# Substitutions in a minibinder against a peptidase M23 domain-containing protein

The target was a peptidase M23 domain-containing protein from Streptomycetaceae.

Target sequence: MYRTLLLALTAAATWPVLPPTVIHPWAPPATPYGPGHRGIDLAAPPGTPVRAAAAGRVTFAGQVAGQGVLTITLPGTASPPLRTTYEPVRALVKEGSDVTAGQIVATAADTPSHCPDGCLHWGLLRGDIYLNPLLLLHRQAPSRLLPVVGVVEPG

Starting minibinder sequence: MSKEEFKKELKELLNEYKLSEKQKEKVEKDVEDIISYLKKAPYMMKHLLTPSRFKKWFTKQIKISEEEAEELGEKMYKLFKKLIKEVLKELQ

The two are predicted to dock like this:
Amino acid sequence: MYRTLLLALTAAATWPVLPPTVIHPWAPPATPYGPGHRGIDLAAPPGTPVRAAAAGRVTFAGQVAGQGVLTITLPGTASPPLRTTYEPVRALVKEGSDVTAGQIVATAADTPSHCPDGCLHWGLLRGDIYLNPLLLLHRQAPSRLLPVVGVVEPG
Amino acid sequence: MSKEEFKKELKELLNEYKLSEKQKEKVEKDVEDIISYLKKAPYMMKHLLTPSRFKKWFTKQIKISEEEAEELGEKMYKLFKKLIKEVLKELQ
Repeated sequence: MYRTLLLALTAAATWPVLPPTVIHPWAPPATPYGPGHRGIDLAAPPGTPVRAAAAGRVTFAGQVAGQGVLTITLPGTASPPLRTTYEPVRALVKEGSDVTAGQIVATAADTPSHCPDGCLHWGLLRGDIYLNPLLLLHRQAPSRLLPVVGVVEPG
Repeated sequence: MSKEEFKKELKELLNEYKLSEKQKEKVEKDVEDIISYLKKAPYMMKHLLTPSRFKKWFTKQIKISEEEAEELGEKMYKLFKKLIKEVLKELQ
């Protein structure tokens, strides 16, 4: 049971945009209200395919103040489960859908941004805490003992 | 603050600005969408509802001046922050 879940998680993580070009890196604010960047912006001209970074369930797909947002909840990853977010997007999947890592789930939306050629903002959360999305890409080597199903350590 | 108090304060806030009836209707409709998400996804709404998101919405979708959008966006953020705080308390 645990070995199957861990292998699925470690085998099934990818950048949501390929090839990845980081425009704005993870730079969390020093204070809750301070300046910073609570995710990663990837170069993504409008129409660029957006892929699920990990397998999970679509738990939000909608327009929030004129901007399309897609959220995928990753079961078995943490307590509460991790959620990964993508914006601005036009979702190709519906809330309640199960998705696999690398599956095209959206296209980058034609929404003006501070990036001249368009960006995808990629986020990772546990509850109300932002985490570095690169945690999903950094995999632990397989081990003879499977000690934990949870938060991926930073690389 | 209750949903009813929020909607009352929203109407009062919008009346402080020279918005057309169509602009007011658009704001109220889009706000209903946001309110509908708060029950099932309040933590995500807390993170998504920022002053810059509201400013962008007012400039691009509602189509008011940059100066008004900056001011109204900040006020909208503060109003939603009160509502979200109540919703999160009810979940605990």

The structures and binding changes described for each variant were computed, not measured.

## Design 1: Lys56 to Ile

When the binder took on Lys56 to Ile, the predicted result was a large loss of binding. In the starting design, this helix 4 lysine only grazed the target's Gln67 and Pro112. The variant could not be placed reliably on the target, and such marginal contacts did not explain so large an effect. The starting design was retained.

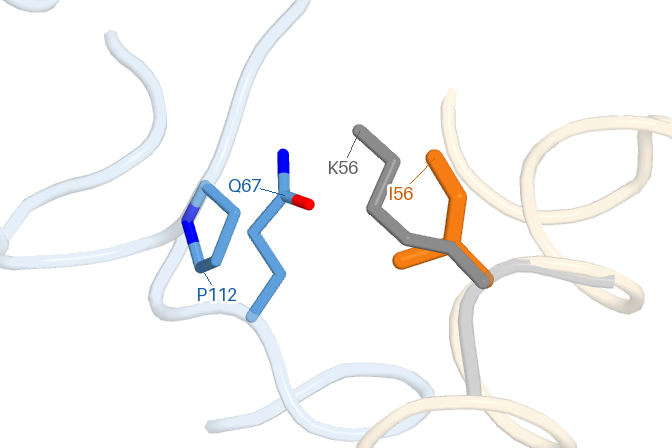
Lys56 to Ile, with the variant laid onto the earlier pose, showing the old side chain in gray, the new one in orange and target residues Gln67 and Pro112 in blue. The close-ups each come from a single predicted structure, whose polar contacts are dashed; the text counts only contacts that most of the models share.

## Design 2: Lys60 to Tyr

Carrying Lys60 to Tyr, the binder was predicted to bind the target far more readily. The lysine, in helix 4, had rested against the target's Pro112 alone, whereas tyrosine lay along Pro112, Ser113 and His114. A flat aromatic ring probably suited this loop better than a flexible, charged chain, since proline and histidine both offer rings to pack against.

Elsewhere, binder Tyr37 gained contact with target Gly62, and binder Gln61 reached target Thr111 and hydrogen-bonded to the backbone of target Ala65. The target's Asp128 lost a salt bridge to binder Lys46 and a hydrogen bond from its backbone to binder His47. This became the best design so far.

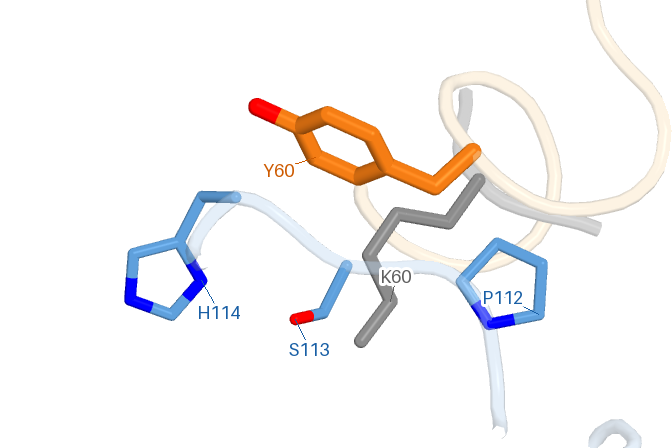
Lys60 to Tyr, with the old binder laid onto the new pose, beside target residues Pro112, Ser113 and His114.

## Design 3: Tyr37 to Asn

The computed effect of Tyr37 to Asn on binding was favorable. From helix 2, the tyrosine had packed against Phe60 and Gly62 in a target strand. Asparagine gave up the glycine contact, stayed against Phe60 and formed a hydrogen bond to the backbone of target Gln63. A short amide apparently matched this accessible stretch of backbone better than a bulky ring. Asn37 was carried forward with Tyr60.

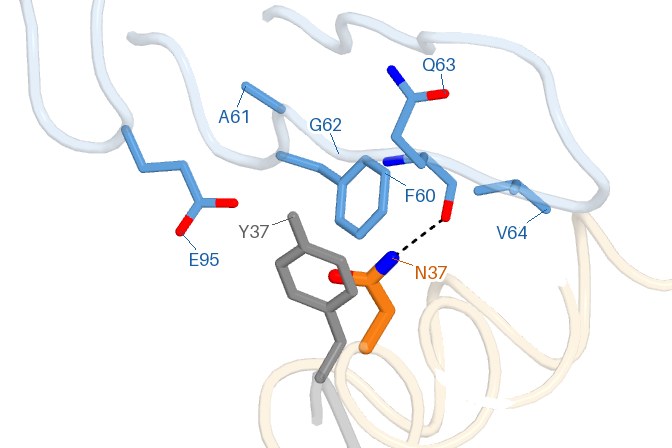
Tyr37 to Asn, with target residues Phe60 through Val64 and Glu95.

## Design 4: Leu48 to Asp

With Leu48 to Asp introduced, the modelled affinity for the target fell. This helix 3 leucine had sat on a hydrophobic patch formed by the target's Phe60, Val64 and Val69, but aspartate made only faint contact with Val69. The neighboring binder His47 lost hydrogen bonds to target Asp128 and Tyr130, although binder Asp30 gained contact with target Gly66. Lost packing and the cost of placing a charge against nonpolar side chains were the likely causes. Leu48 was kept.

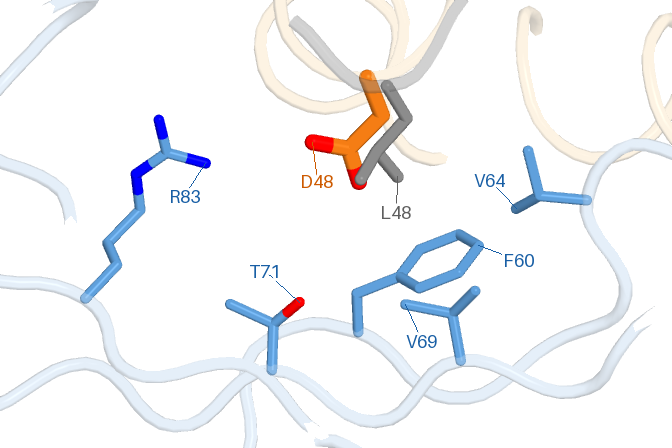
Leu48 to Asp, with target residues Phe60, Val64, Val69, Thr71 and Arg83.

## Design 5: Leu48 to Tyr

With Leu48 to Tyr, the binder appeared in the prediction to bind about as tightly as the best design so far. Tyrosine covered the same hydrophobic patch and added a hydrogen bond to target Thr71. New contacts also joined binder Met44, Thr50 and Tyr77 to target Thr59, Glu153 and Pro154, respectively, without evident benefit. Together with the aspartate result, this suggested that nonpolar packing was the main requirement at position 48. Leucine remained.

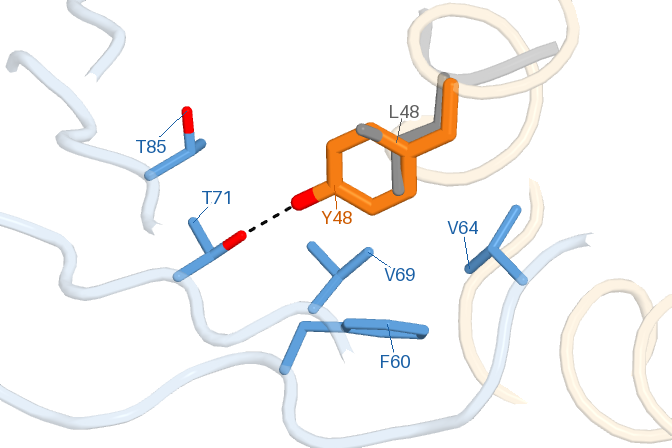
Leu48 to Tyr, with target residues Phe60, Val64, Val69, Thr71 and Thr85.

## Design 6: Pro51 to Thr

When the binder took on Pro51 to Thr, the predicted result was essentially no change in binding. The proline, in helix 4, had leaned on Tyr33 in a target loop, while threonine made no consistent contact with the target. That packing therefore seemed dispensable. The substitution was not adopted.

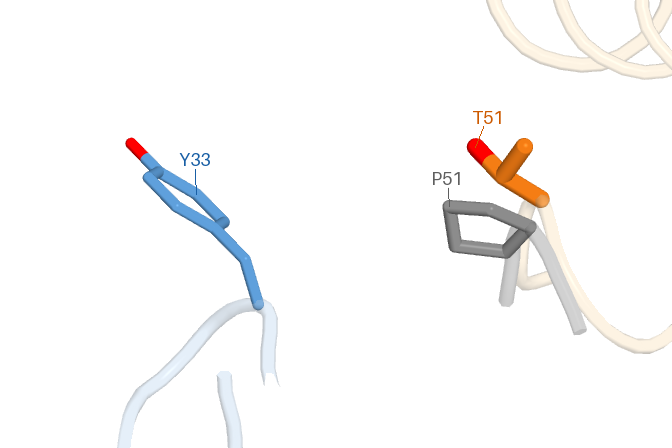
Pro51 to Thr, with target residue Tyr33.

## Design 7: Ile34 to Ala

Carrying Ile34 to Ala, the binder was expected to bind the target less readily. Isoleucine had extended from helix 2 onto the target's Ala65, whereas alanine merely brushed target Gln63. Binder Asp30 shifted from target Ala65 to Gly66, and binder Leu49 met target Val64. A methyl group was probably too small to replace the isoleucine's packing against this loop, and Ile34 was retained.

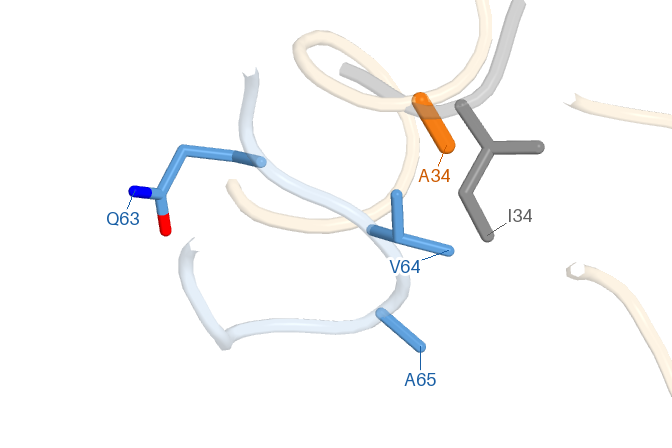
Ile34 to Ala, with target residues Gln63, Val64 and Ala65.

## Design 8: Trp57 to Tyr

The computed effect of Trp57 to Tyr on binding was negligible. Both aromatic side chains reached from helix 4 to the target's Ala65, although binder Asp30 lost its own contact with that residue. A single ring seemed sufficient to cover so small a partner, but it offered no advantage, and tryptophan stayed.

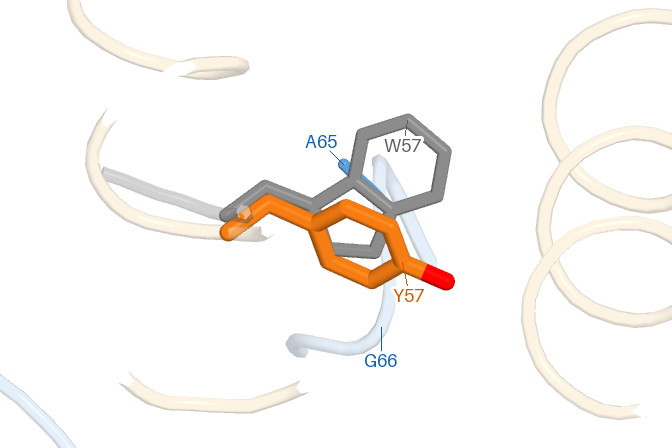
Trp57 to Tyr, with target residues Ala65 and Gly66.

## Design 9: His47 to Val

With His47 to Val introduced, the predicted affinity for the target rose. Valine preserved this helix 3 position's packing against target Leu125 and Asp128, along with the hydrogen bond between the binder backbone and target Tyr130. It gave up the histidine's hydrogen bonds to target Asp128 and the backbone of Gly127.

Those bonds may have barely repaid the cost of stripping water from the imidazole, leaving a compact nonpolar side chain as the better partner for Leu125. No new contact accounted for the gain, so this remained an inference. Val47 joined Asn37 and Tyr60 in the best design so far.

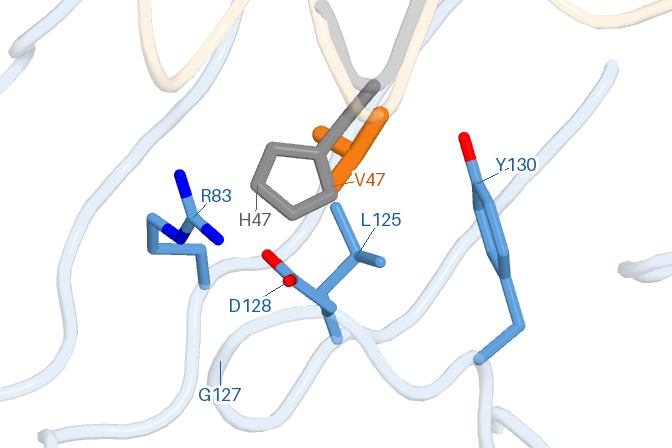
His47 to Val, with target residues Arg83, Leu125, Gly127, Asp128 and Tyr130.

## Design 10: Met44 to Asn

With Met44 to Asn, the modelled binder appeared to hold the target about as tightly as before. The helix 3 methionine had spanned target Phe60, Thr71 and Arg83, of which asparagine kept only Phe60. Binder Lys40 also lost its hydrogen bond to the backbone of target Ala61. The contacts did not explain why these losses were tolerated. Met44 was kept.

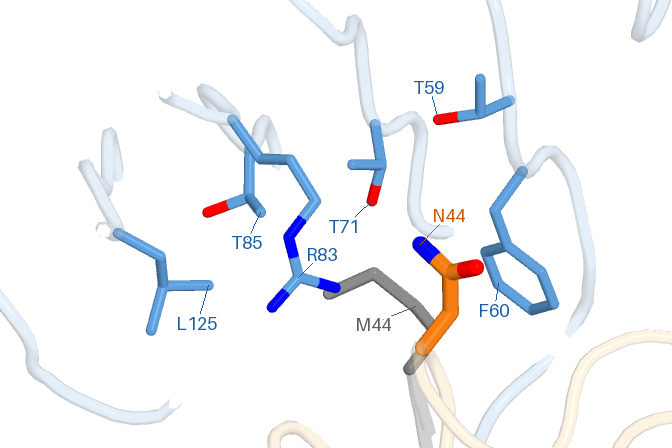
Met44 to Asn, with target residues including Phe60, Thr71 and Arg83.

## Design 11: Trp57 to Tyr

When the binder, now containing Val47, took on Trp57 to Tyr, the predicted result was no appreciable change in binding. Tyrosine again replaced tryptophan against target Ala65, and binder Asp30 again lost contact with that alanine. The agreement between backgrounds supported the view that either ring could serve here. Trp57 remained in place.

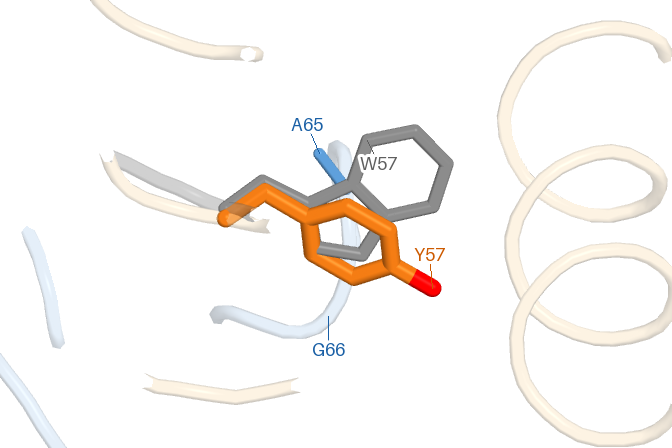
Trp57 to Tyr, with target residues Ala65 and Gly66.

## Design 12: Tyr60 to Phe

Carrying Tyr60 to Phe, the binder was predicted to bind the target much as before. Phenylalanine lay along target Pro112, Ser113 and His114 just as tyrosine had. Because this substitution removed only the hydroxyl, it pointed to the aromatic ring as the source of the earlier gain over lysine. Tyrosine was retained.

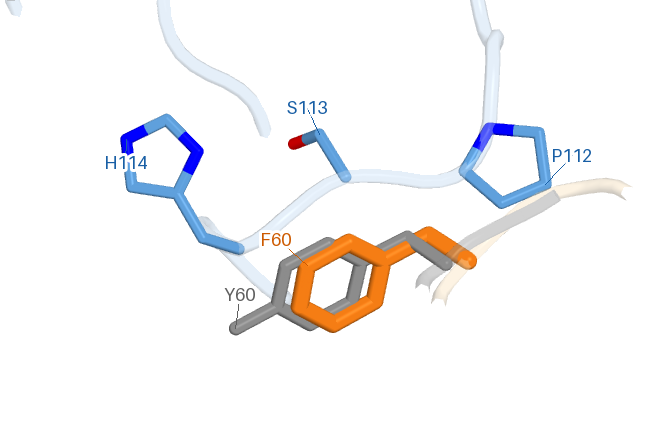
Tyr60 to Phe, with target residues Pro112, Ser113 and His114.

## Design 13: Glu74 to Lys

The computed effect of Glu74 to Lys on binding was neutral. The glutamate, in helix 5, had no persistent partner on the target, while lysine reached target Tyr33. Binder Tyr77 and Lys81 also met Pro154 and Gly155 at the end of the target chain. These contacts were probably too peripheral to matter, and the substitution was not carried forward.

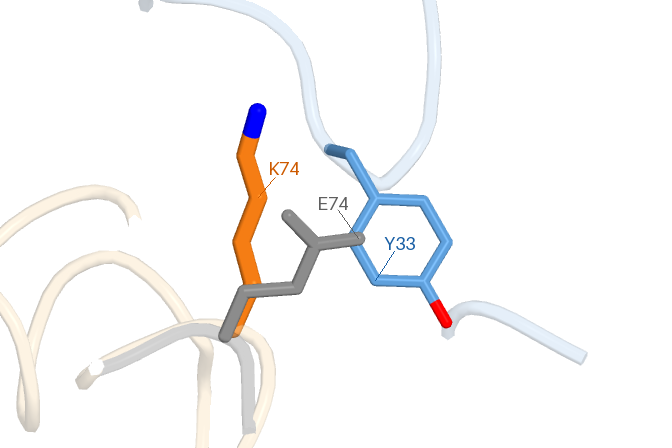
Glu74 to Lys, with target residue Tyr33.

## Design 14: Glu74 to Tyr

With Glu74 to Tyr introduced, the modelled affinity held roughly steady. Like lysine, the new ring packed against target Tyr33, which glutamate had not engaged. Acidic, basic and aromatic side chains thus fared alike, suggesting that this position contributed little. Glu74 stayed.

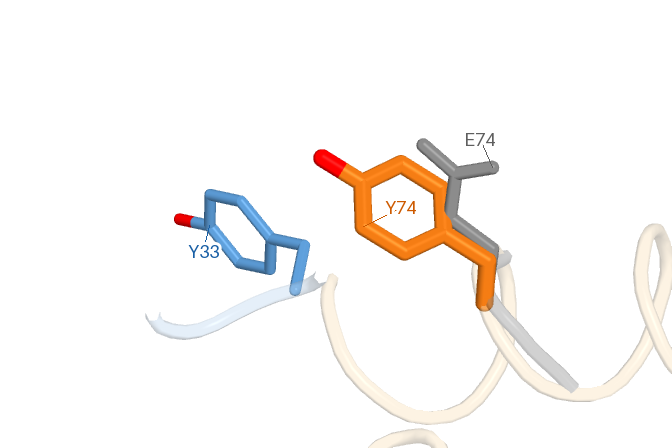
Glu74 to Tyr, with target residue Tyr33.

## Design 15: Leu49 to Val

With Leu49 to Val, the binder appeared in the prediction to bind about as tightly. The leucine, in the loop between helices 3 and 4, had only skimmed target Val64, and the shorter valine had no lasting contact. Binder Ile34, Lys46 and Thr50 gained packing against target Val64, Asp128 and Glu153, respectively. There was apparently little to lose at position 49, and leucine was kept.

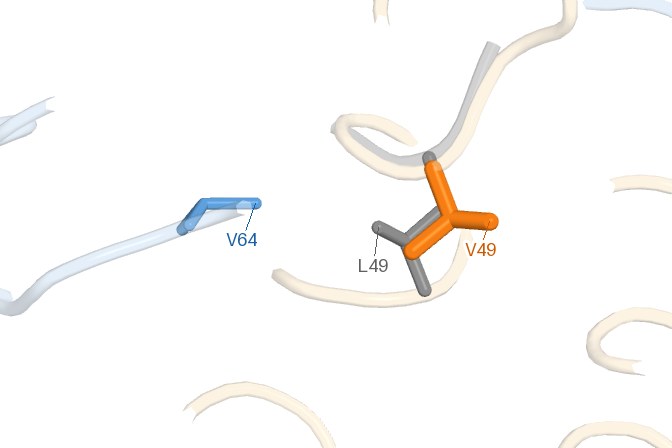
Leu49 to Val, with target residue Val64.

## Design 16: Lys56 to Ile

When the best design so far took on Lys56 to Ile, the predicted result was no real change in binding. Lysine and isoleucine each made only glancing contact with target His114. The same substitution had been very damaging in the starting design, so the intervening changes may have made the pose less sensitive to this position, although no single one could be credited. Lys56 was retained.

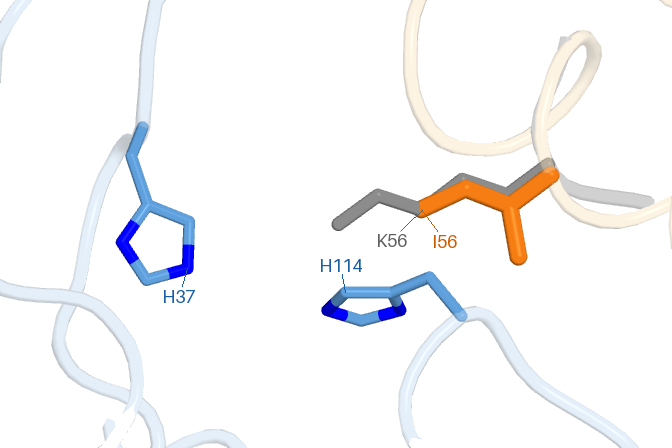
Lys56 to Ile, with target residues His37 and His114.

## The final design and the target's preferences

The best design overall was design 9, which combined Lys60 to Tyr, Tyr37 to Asn and His47 to Val. It was predicted to bind far better than the starting design, with a confidently modelled interface.

Final sequence: MSKEEFKKELKELLNEYKLSEKQKEKVEKDVEDIISNLKKAPYMMKVLLTPSRFKKWFTYQIKISEEEAEELGEKMYKLFKKLIKEVLKELQ

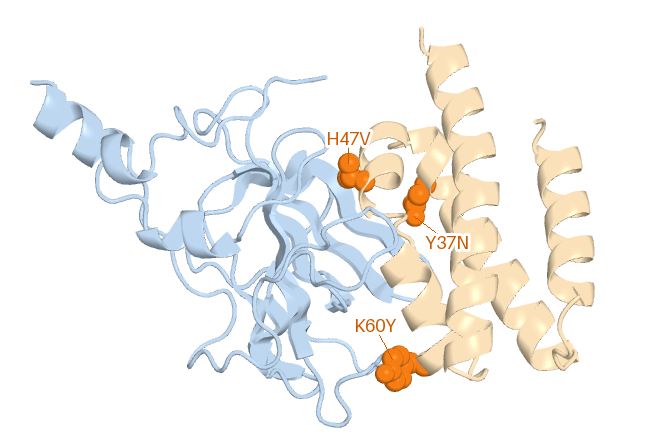
The final complex, with the target in pale blue, the binder in pale orange and the side chains that differ from the start as orange spheres.

The predictions favored a binder that covered the target's hydrophobic patch at Phe60, Val64 and Val69 and engaged the surrounding loops. On the binder, this meant a large side chain with ample nonpolar surface at position 48, either leucine or tyrosine, and isoleucine's bulk at position 34 against target Ala65. The largest predicted gain came from an aromatic ring at position 60, where tyrosine or phenylalanine lay along target Pro112 to His114. A short amide was favored at position 37, bonding to the backbone of target Gln63, and a compact nonpolar residue at position 47, beside target Leu125. Tryptophan and tyrosine served about equally at position 57. Salt bridges from binder Lys40 and Arg53 to target Glu95 and Glu87, respectively, were present in the final model but went untested.

The predictions gave no reward for extra contacts with the target's Tyr33 or its chain end. They argued against placing aspartate at binder position 48 or shrinking position 34 to alanine, and they counselled caution with isoleucine at position 56, which was tolerated in only one of two backgrounds.